# Mutating a minibinder against a LexA DNA-binding domain protein

The target is a LexA repressor DNA-binding domain-containing protein from Eubacteriales.

Target sequence: MKQRISQEKVLDVIKAYIELHGYPPTNRELMEELDCGLSTVNGHLWSMLKKGMLETDHPVGASRAFRIPGMRLVDVGKLQKACRQLTDLLEHCRDMADGIDADPIWRKDVDALEAVIGVIQVGERRNDRKGELDERDSGEVETIGGAYEKAVYSGM

Starting minibinder: QSAMDQLKQLVVRFRESVENDDDDFDEEILEEIDEVVEGMSEEDEEIFFALFRAALRSGNFDALLENQ

A model of the two together, with the target as the first chain:
């Protein structure tokens, strides 16, 4: 009996492709990544669309027409500027949260800012890999989440 | 038995597998379709997949099965 291709694996392949290229793969590119035939790719994509694992504004078969629900493409330059401004705000919120009898709202603001900045910094590192060959960037993509988590807990 | 006749029989089986299971299908049938398609010309393959994708989108396989 042949093993069924996991649709979670298909989703991971599409996600990784979009993260690297900024657009989804074609059906034939999925054939190569999944090592299967075109009808098998079409069947899985159809099933995943019915399940809501994928979305499209176009008919099935349109080139590069899929998106993953909740996944967004962002302008890295605008994010970098925003992240620097938010980091300055975060420092202020931390100072206010450390004050005597500090309003609890400051800690909530710290938590929110750390979460948003962490997401932005992960996105920046993936885009930097396309434009920069730096061994730290390739290794640090997997560890930024860990460094973020340590910073959040240590700031509490 | 011609490649197109084989494909039509496989499409009938695929349609039945989908109708018998809401969000699941028989991947082995699709693999058999892929094997038949490997023996077809590029032109015939393109025609089949255009019809197959349209059938998947609409849920209606009649046009594909009636094309003789």
């Amino acid at each position: 009996m042949k093993q069924r291709i996991s649709q979670e694996k298909v989703l991971d392949v599409i996600k990784a492709y979009i993260e690297l290229h900024g657009y989804p793969p074609t059906n034939r590119e999925l054939m190569e990544e999944l090592d299967c035939g075109l009808s098998t790719v079409n069947g899985h994509l159809w099933s995943m669309l019915k399940k809501g694992m994928l979305e499209t504004d176009h008919p099935v078969g349109a080139s590069r027409a899929f998106r993953i629900p909740g996944m967004r493409l962002v302008d890295v330059g605008k994010l970098q500027k925003a992240c620097r401004q938010l980091t300055d705000l975060l420092e202020h919120c931390r100072d206010m949260a450390d004050g005597i009898d500090a309003d609890p709202i400051w800690r909530k603001d710290v938590d929110a800012l750390e979460a948003v900045i962490g997401v932005i910094q992960v996105g920046e590192r993936r885009n930097d890999r396309k434009g920069e060959l730096d061994e730290r960037d390739s290794g640090e993509v997997e560890t930024i989440g860990g460094a973020y988590e340590k910073a959040v807990y240590s700031g509490m | 038995q011609s490649a197109m006749d084989q494909l039509k029989q496989l499409v009938v089986r695929f349609r039945e597998s989908v109708e018998n299971d809401d969000d699941d299908f028989d991947e082995e049938i699709l693999e058999e379709i892929d094997e038949v398609v490997e023996g077809m010309s590029e032109e015939d393959e393109e025609i089949f997949f255009a019809l197959f994708r349209a059938a998947l989108r609409s849920g209606n396989f009649d046009a594909l099965l009636e094309n003789q």

All structures and effects on binding described here are computed predictions, not laboratory measurements.

## 1. What happens with asparagine in place of Asp23, serine in place of Glu27 and aspartate in place of Glu45?

This mutant is a poorer predicted binder than the starting design. The binder's Glu27 hydrogen-bonds to the target's His44 and Ile5 backbone, whereas the shorter serine only grazes target Arg4. Position 45 also loses a salt bridge to target Arg28, so either loss could matter.

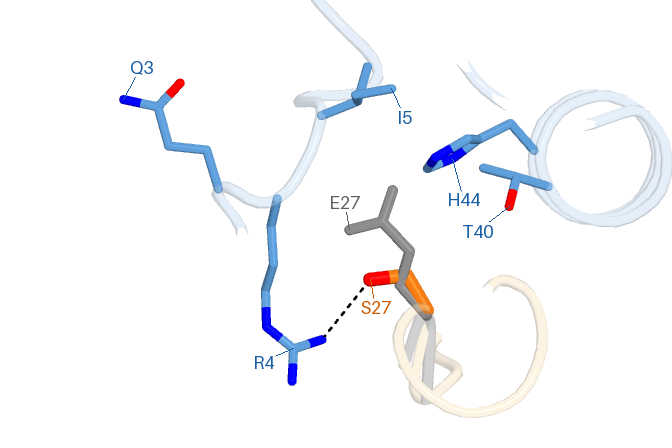
Serine (orange) in place of Glu27 (gray), with target Arg4, Ile5 and His44 (blue). The close-ups each come from a single predicted structure, whose polar contacts are dashed; the description keeps to bonds found in a majority of the models.

## 2. What about glutamine in place of Phe49, isoleucine in place of Leu51 and valine in place of Leu64?

The predicted effect is negative. Phe49, on the binder's third helix, rests against target Leu38 and Ser39. Glutamine adds a hydrogen bond to Ser39 but offers less nonpolar surface, and the binder shifts. The other two positions make no steady target contact.

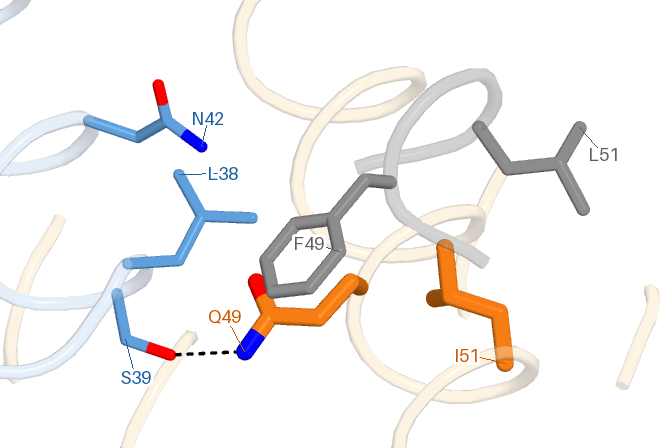
Glutamine in place of Phe49 and isoleucine in place of Leu51, with target Leu38 and Ser39.

## 3. How do serine in place of Asp23 and threonine in place of Phe25 fare?

They bring a large predicted loss. In the starting design, these second-helix residues touch the target's Lys51 and its Gly43, His44 and Ser47, respectively. Smaller side chains may cover that surface poorly, but the mutant cannot be placed reliably.

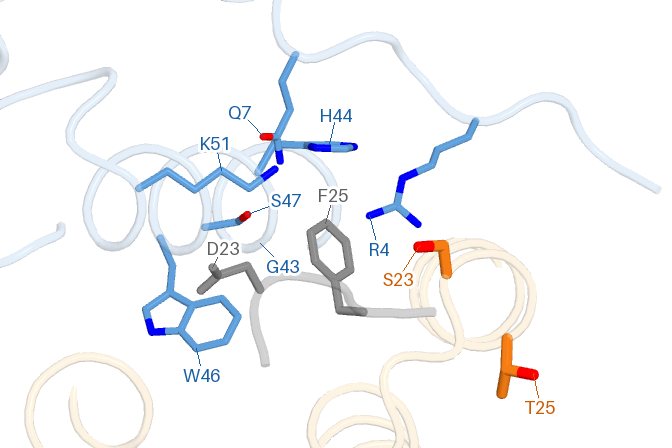
Serine in place of Asp23 and threonine in place of Phe25, overlaid on the earlier pose with target His44, Ser47 and Lys51.

## 4. What do methionine in place of Glu19 and glutamine in place of Phe49 do?

The pair badly underperforms in silico. Met19 reaches target Trp46, but the binder shifts and its Phe25 leaves target His44 and Ser47. Both mutants with Gln49 move and lose ground, which casts suspicion on removing that ring.

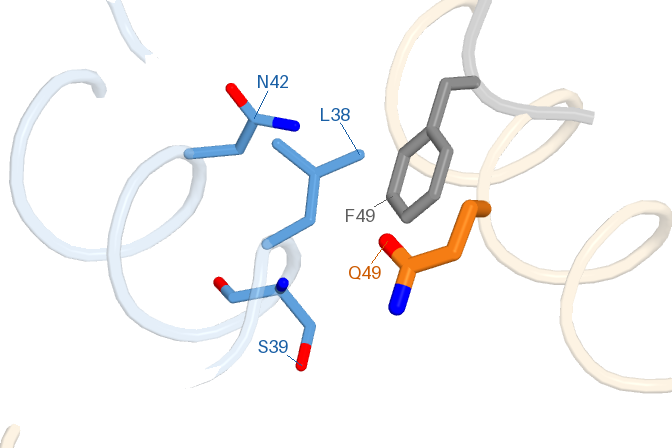
Glutamine in place of Phe49, with target Leu38 and Ser39.

## 5. What if methionine in place of Glu19 comes with arginine in place of Ala50?

Predicted binding is essentially unchanged, and the starting design remains the best so far. Neither position steadily touches the target, before or after. This suggests that the previous loss depends on Gln49.

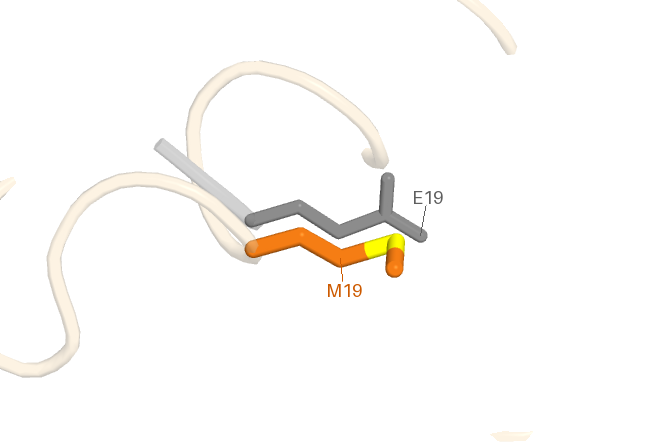
Methionine in place of Glu19, with no target residue close enough to draw.

## 6. What follows from glutamine in place of Asp23, methionine in place of Ile33 and asparagine in place of Arg57?

The result is a predicted loss. Position 23 loosens its contact with target Lys51, position 33 stays against target Ser39, and position 57 moves from target Pro59 to Val60. The binder's Leu30 also loses a backbone hydrogen bond to Ser39. No single cause stands out.

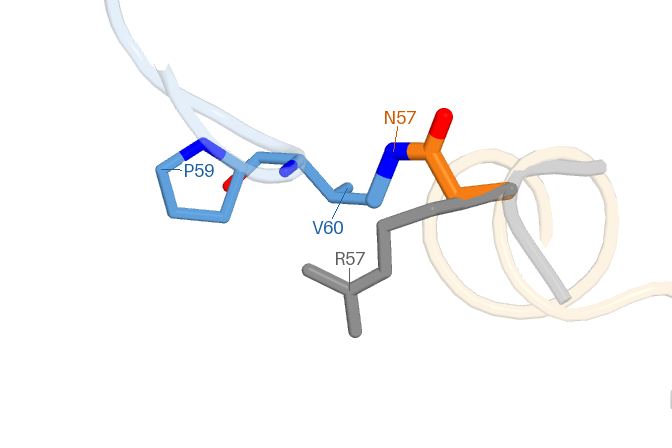
Asparagine in place of Arg57, with target Pro59 and Val60.

## 7. How about tyrosine in place of Phe14 and arginine in place of Glu27?

This is a much poorer predicted binder. Arg27 gives up glutamate's hydrogen bonds and puts a positive charge beside target Arg4, where repulsion is likely. Tyr14 only brushes target Gly43, and the binder's Val18 comes off target Trp46.

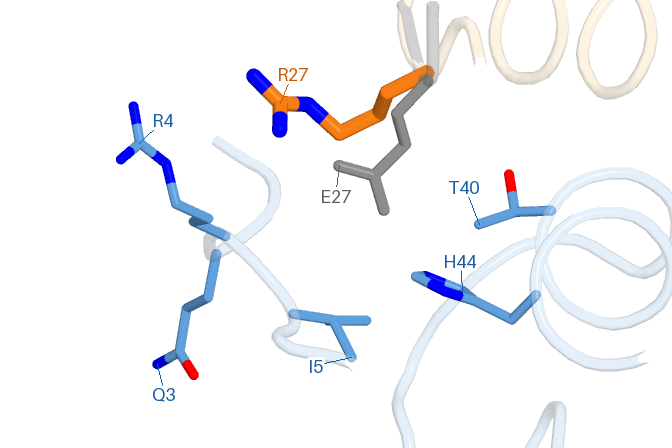
Arginine in place of Glu27, with target Arg4, Ile5 and His44.

## 8. What comes of leucine in place of Ile33 and serine in place of Asp34?

The predicted effect is strongly negative, and no dependable complex emerges. The binder's Asp34 hydrogen-bonds to the backbone of target Leu38, Ser39 and Thr40, and to the latter two side chains. A carboxylate suits the exposed backbone NH groups where a helix begins, and serine probably cannot reproduce that network.

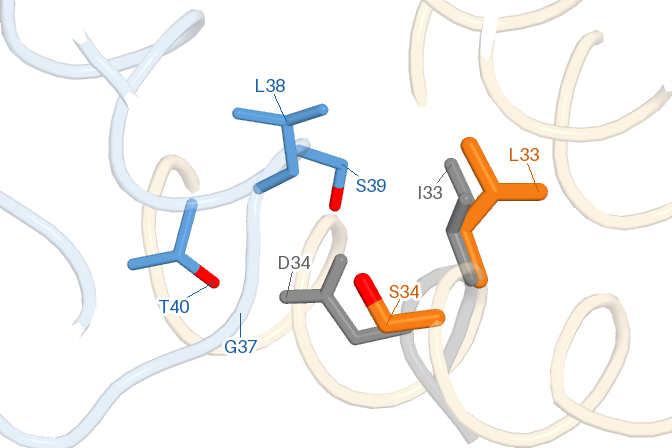
Leucine in place of Ile33 and serine in place of Asp34, overlaid on the earlier pose with target Gly37 through Thr40.

## 9. What happens with glutamine in place of Arg13, arginine in place of Phe25 and histidine in place of Phe49?

The mutant underperforms in silico. His49 keeps the contacts with target Leu38 and Ser39, and position 13 stays out of the interface, but Arg25 loses the ring's contacts. The binder shifts, breaking Glu27's hydrogen bonds to the target.

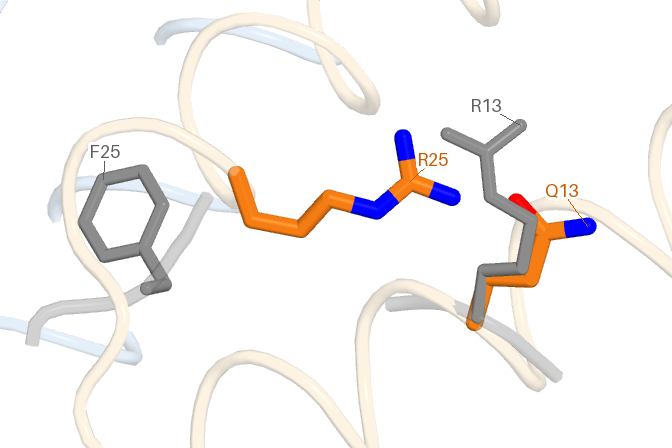
Arginine in place of Phe25 and glutamine in place of Arg13, with the old binder overlaid on the new pose.

## 10. And arginine in place of Phe25 with asparagine in place of Phe49?

Here the predicted loss is large. Arg25 again has no steady partner in a shifted pose, while Asn49 touches target Leu38 but no longer Ser39. A small polar side chain seems a weak substitute for the ring at 49.

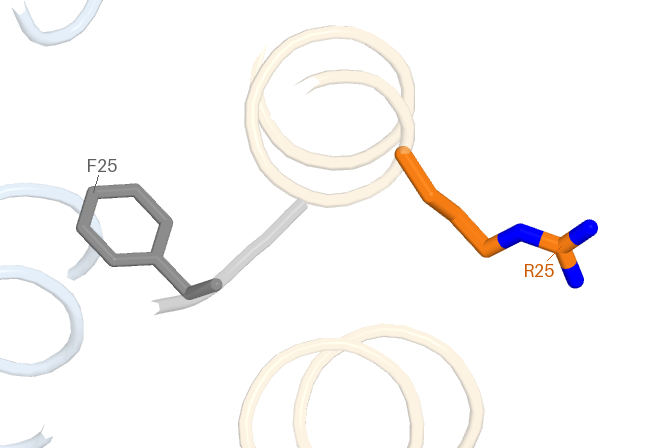
Arginine in place of Phe25, with the old binder overlaid on the new pose.

## 11. How do arginine in place of Phe25, methionine in place of Ile33 and asparagine in place of Arg57 fare?

This mutant is a better predicted binder and becomes the best design so far, carrying all three mutations forward. Asn57 keeps the contact with target Pro59 and adds packing and a backbone hydrogen bond at Val60. Met33 stays on target Ser39.

Arg25 has no steady contact and Glu27 loses its hydrogen bonds, but the shifted binder brings Phe14 onto target Gly43 and Trp46, and Val18 onto target Ser47. Each mutation has appeared in a losing mutant, so the benefit seems to depend on the combination, perhaps with Phe49 intact.

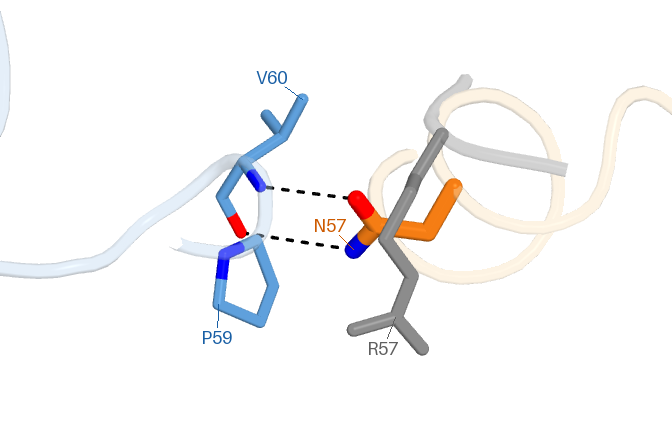
Asparagine in place of Arg57, with target Pro59 and Val60.

## 12. What about alanine in place of Ser17, methionine in place of Glu19 and alanine in place of Leu30?

Against the new best design so far, this is a large predicted loss. The binder's Leu30 spans target Thr40, Gly43 and His44, while alanine reaches only Thr40, probably leaving a gap. Met19 gains contact with target Lys50, and position 17 has no steady partner.

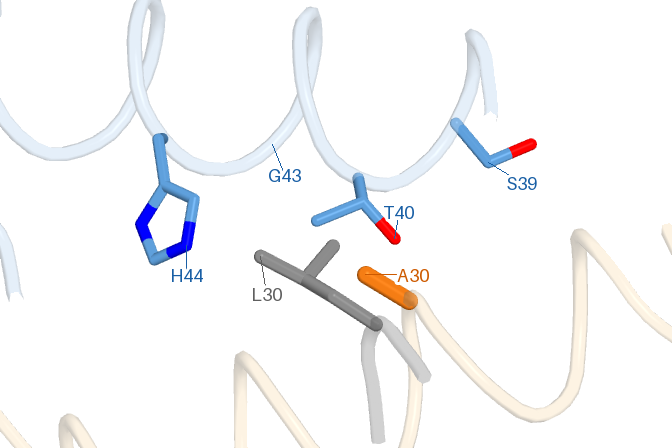
Alanine in place of Leu30, with target Thr40, Gly43 and His44.

## 13. What do leucine in place of Val18, tyrosine in place of Glu28 and tyrosine in place of Asp34 do?

They make a far poorer predicted binder whose placement is uncertain. The tyrosines remove the carboxylates that pair with target Arg4 and cap the target helix at Ser39 and Thr40. Leucine might also crowd target Trp46 and Ser47, where valine fits.

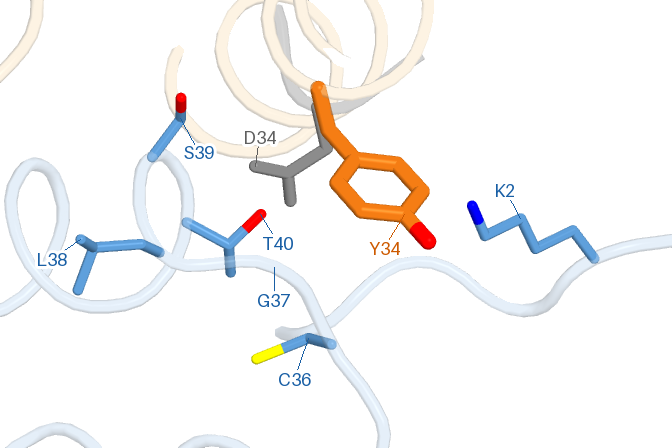
Tyrosine in place of Asp34, overlaid on the earlier pose with target Gly37, Ser39 and Thr40.

## 14. What follows from leucine in place of Phe14 and serine in place of Glu19?

The predicted effect is sharply negative. Leu14 loses the ring's contacts with target Gly43 and Trp46. Since Glu19 only grazes target Lys50 to begin with, the missing aromatic packing is the likelier cause.

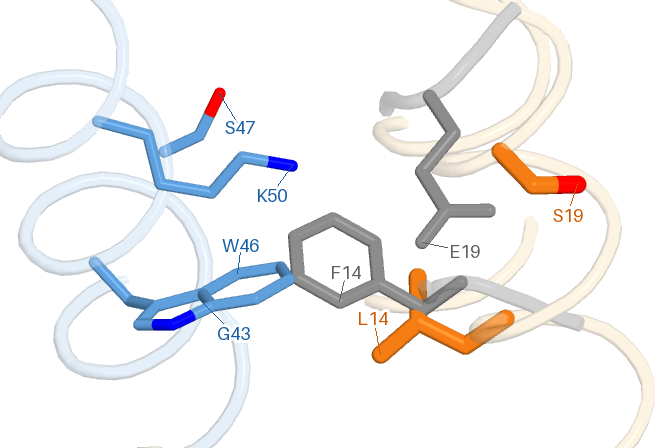
Leucine in place of Phe14 and serine in place of Glu19, with target Gly43, Trp46 and Lys50.

## 15. How about aspartate in place of Glu27, aspartate in place of Phe52 and glutamine in place of Leu56?

In silico, this mutant underperforms the best design so far. Asp27 gains hydrogen bonds to target Ile5 and His44, but Asp52 loses contact with target Asn42, and position 56 loses its backbone hydrogen bond to target Trp46. The binder's Glu31 also drops its salt bridge to target Arg4. These losses apparently outweigh the new bonds.

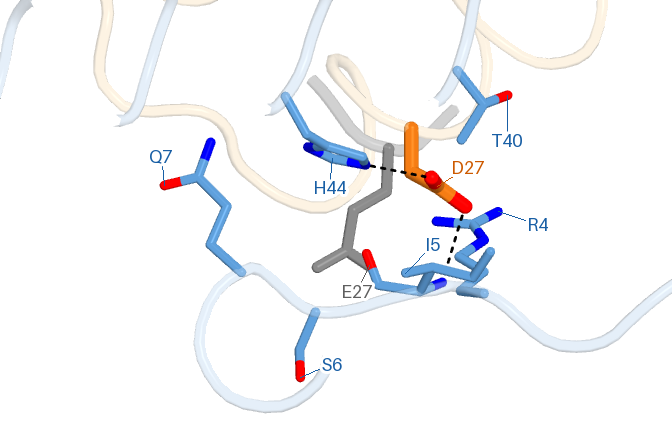
Aspartate in place of Glu27, with target Arg4, Ile5 and His44.

## 16. What comes of tyrosine in place of Phe52 and leucine in place of Arg53?

The pair yields a predicted gain, and both mutations join the best design so far. Where Phe52 touches target Asn42, tyrosine's added hydroxyl allows hydrogen bonds to the backbone of target Ser39 and Gly43. Leu53 settles against target Asn42 and Val60, whereas arginine only skims Val60 and Gly61. Either mutation, or both, could be responsible.

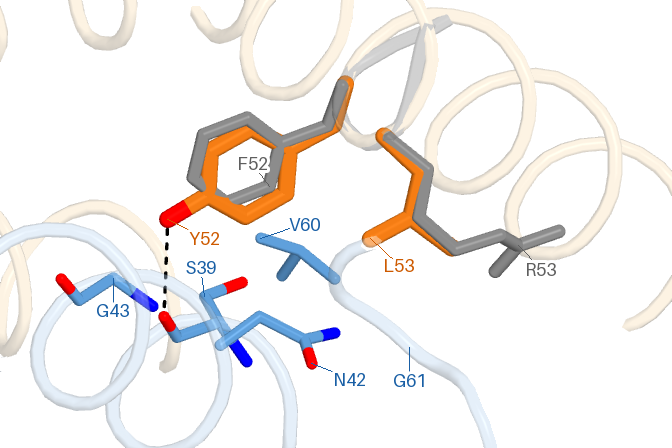
Tyrosine in place of Phe52 and leucine in place of Arg53, with target Ser39, Asn42, Gly43 and Val60.

## 17. What happens with asparagine in place of Glu28, histidine in place of Leu30 and leucine in place of Asp34?

A large predicted loss follows, with no trustworthy pose. Asparagine cannot keep the salt bridge to target Arg4, histidine may disturb packing around target Gly43, and leucine's side chain cannot hydrogen-bond to the start of the target helix. Every mutant lacking Asp34 fares this way, although none changes it alone.

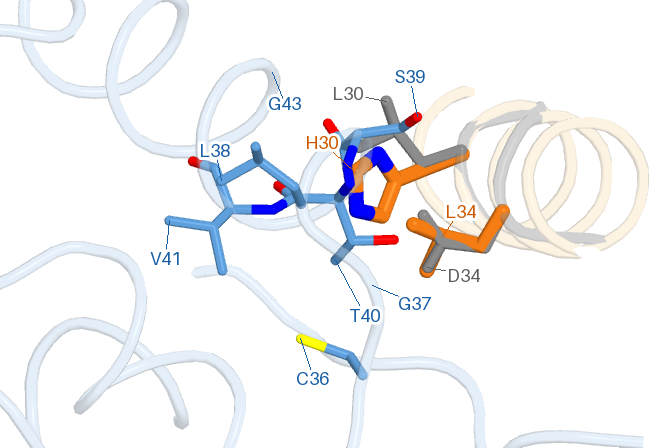
Histidine in place of Leu30 and leucine in place of Asp34, overlaid on the earlier pose with target Gly37, Ser39, Thr40 and Gly43.

## What does this target want from a binder?

The best design overall is mutant 16, which outperforms the start in silico and carries Arg25, Met33, Tyr52, Leu53 and Asn57.

Final sequence: QSAMDQLKQLVVRFRESVENDDDDRDEEILEEMDEVVEGMSEEDEEIFFALYLAALNSGNFDALLENQ

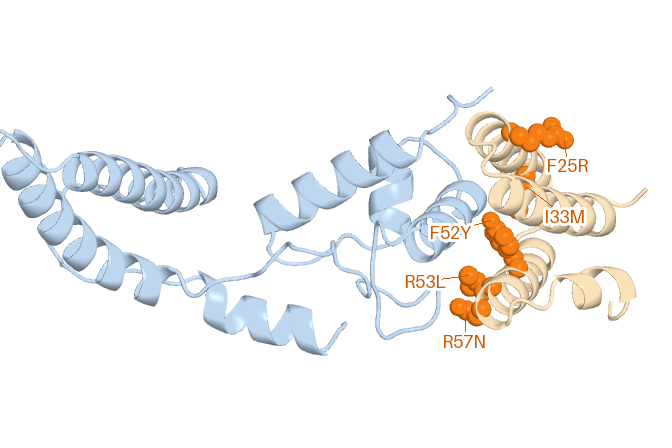
The final complex, with the target pale blue, the binder pale orange and side chains that differ from the start as orange spheres.

The predictions favor an acidic second helix on the binder. Asp34 caps the target helix at Ser39 and Thr40, Glu27, Glu28 and Glu31 gather around target Arg4, and Asp23 and Glu38 pair with target Lys51 and Lys2.

They also favor nonpolar side chains along that target helix: the binder's Phe14, Val18, Leu56 and Phe61 around target Trp46, Leu30 over target Gly43, and Met33 and Phe49 against target Ser39. Alongside these, the preferred combination has Leu53 against target Val60, with Tyr52 and Asn57 hydrogen-bonding to the target's backbone.

Because mutations always come in groups here, single-position lessons are inferences. The predictions argue against replacing Asp34, putting a positive charge at 27, shrinking Phe14 or Leu30, or making position 49 polar. They tolerate losing Phe25 only in a combination that keeps Phe49 and gains contacts elsewhere.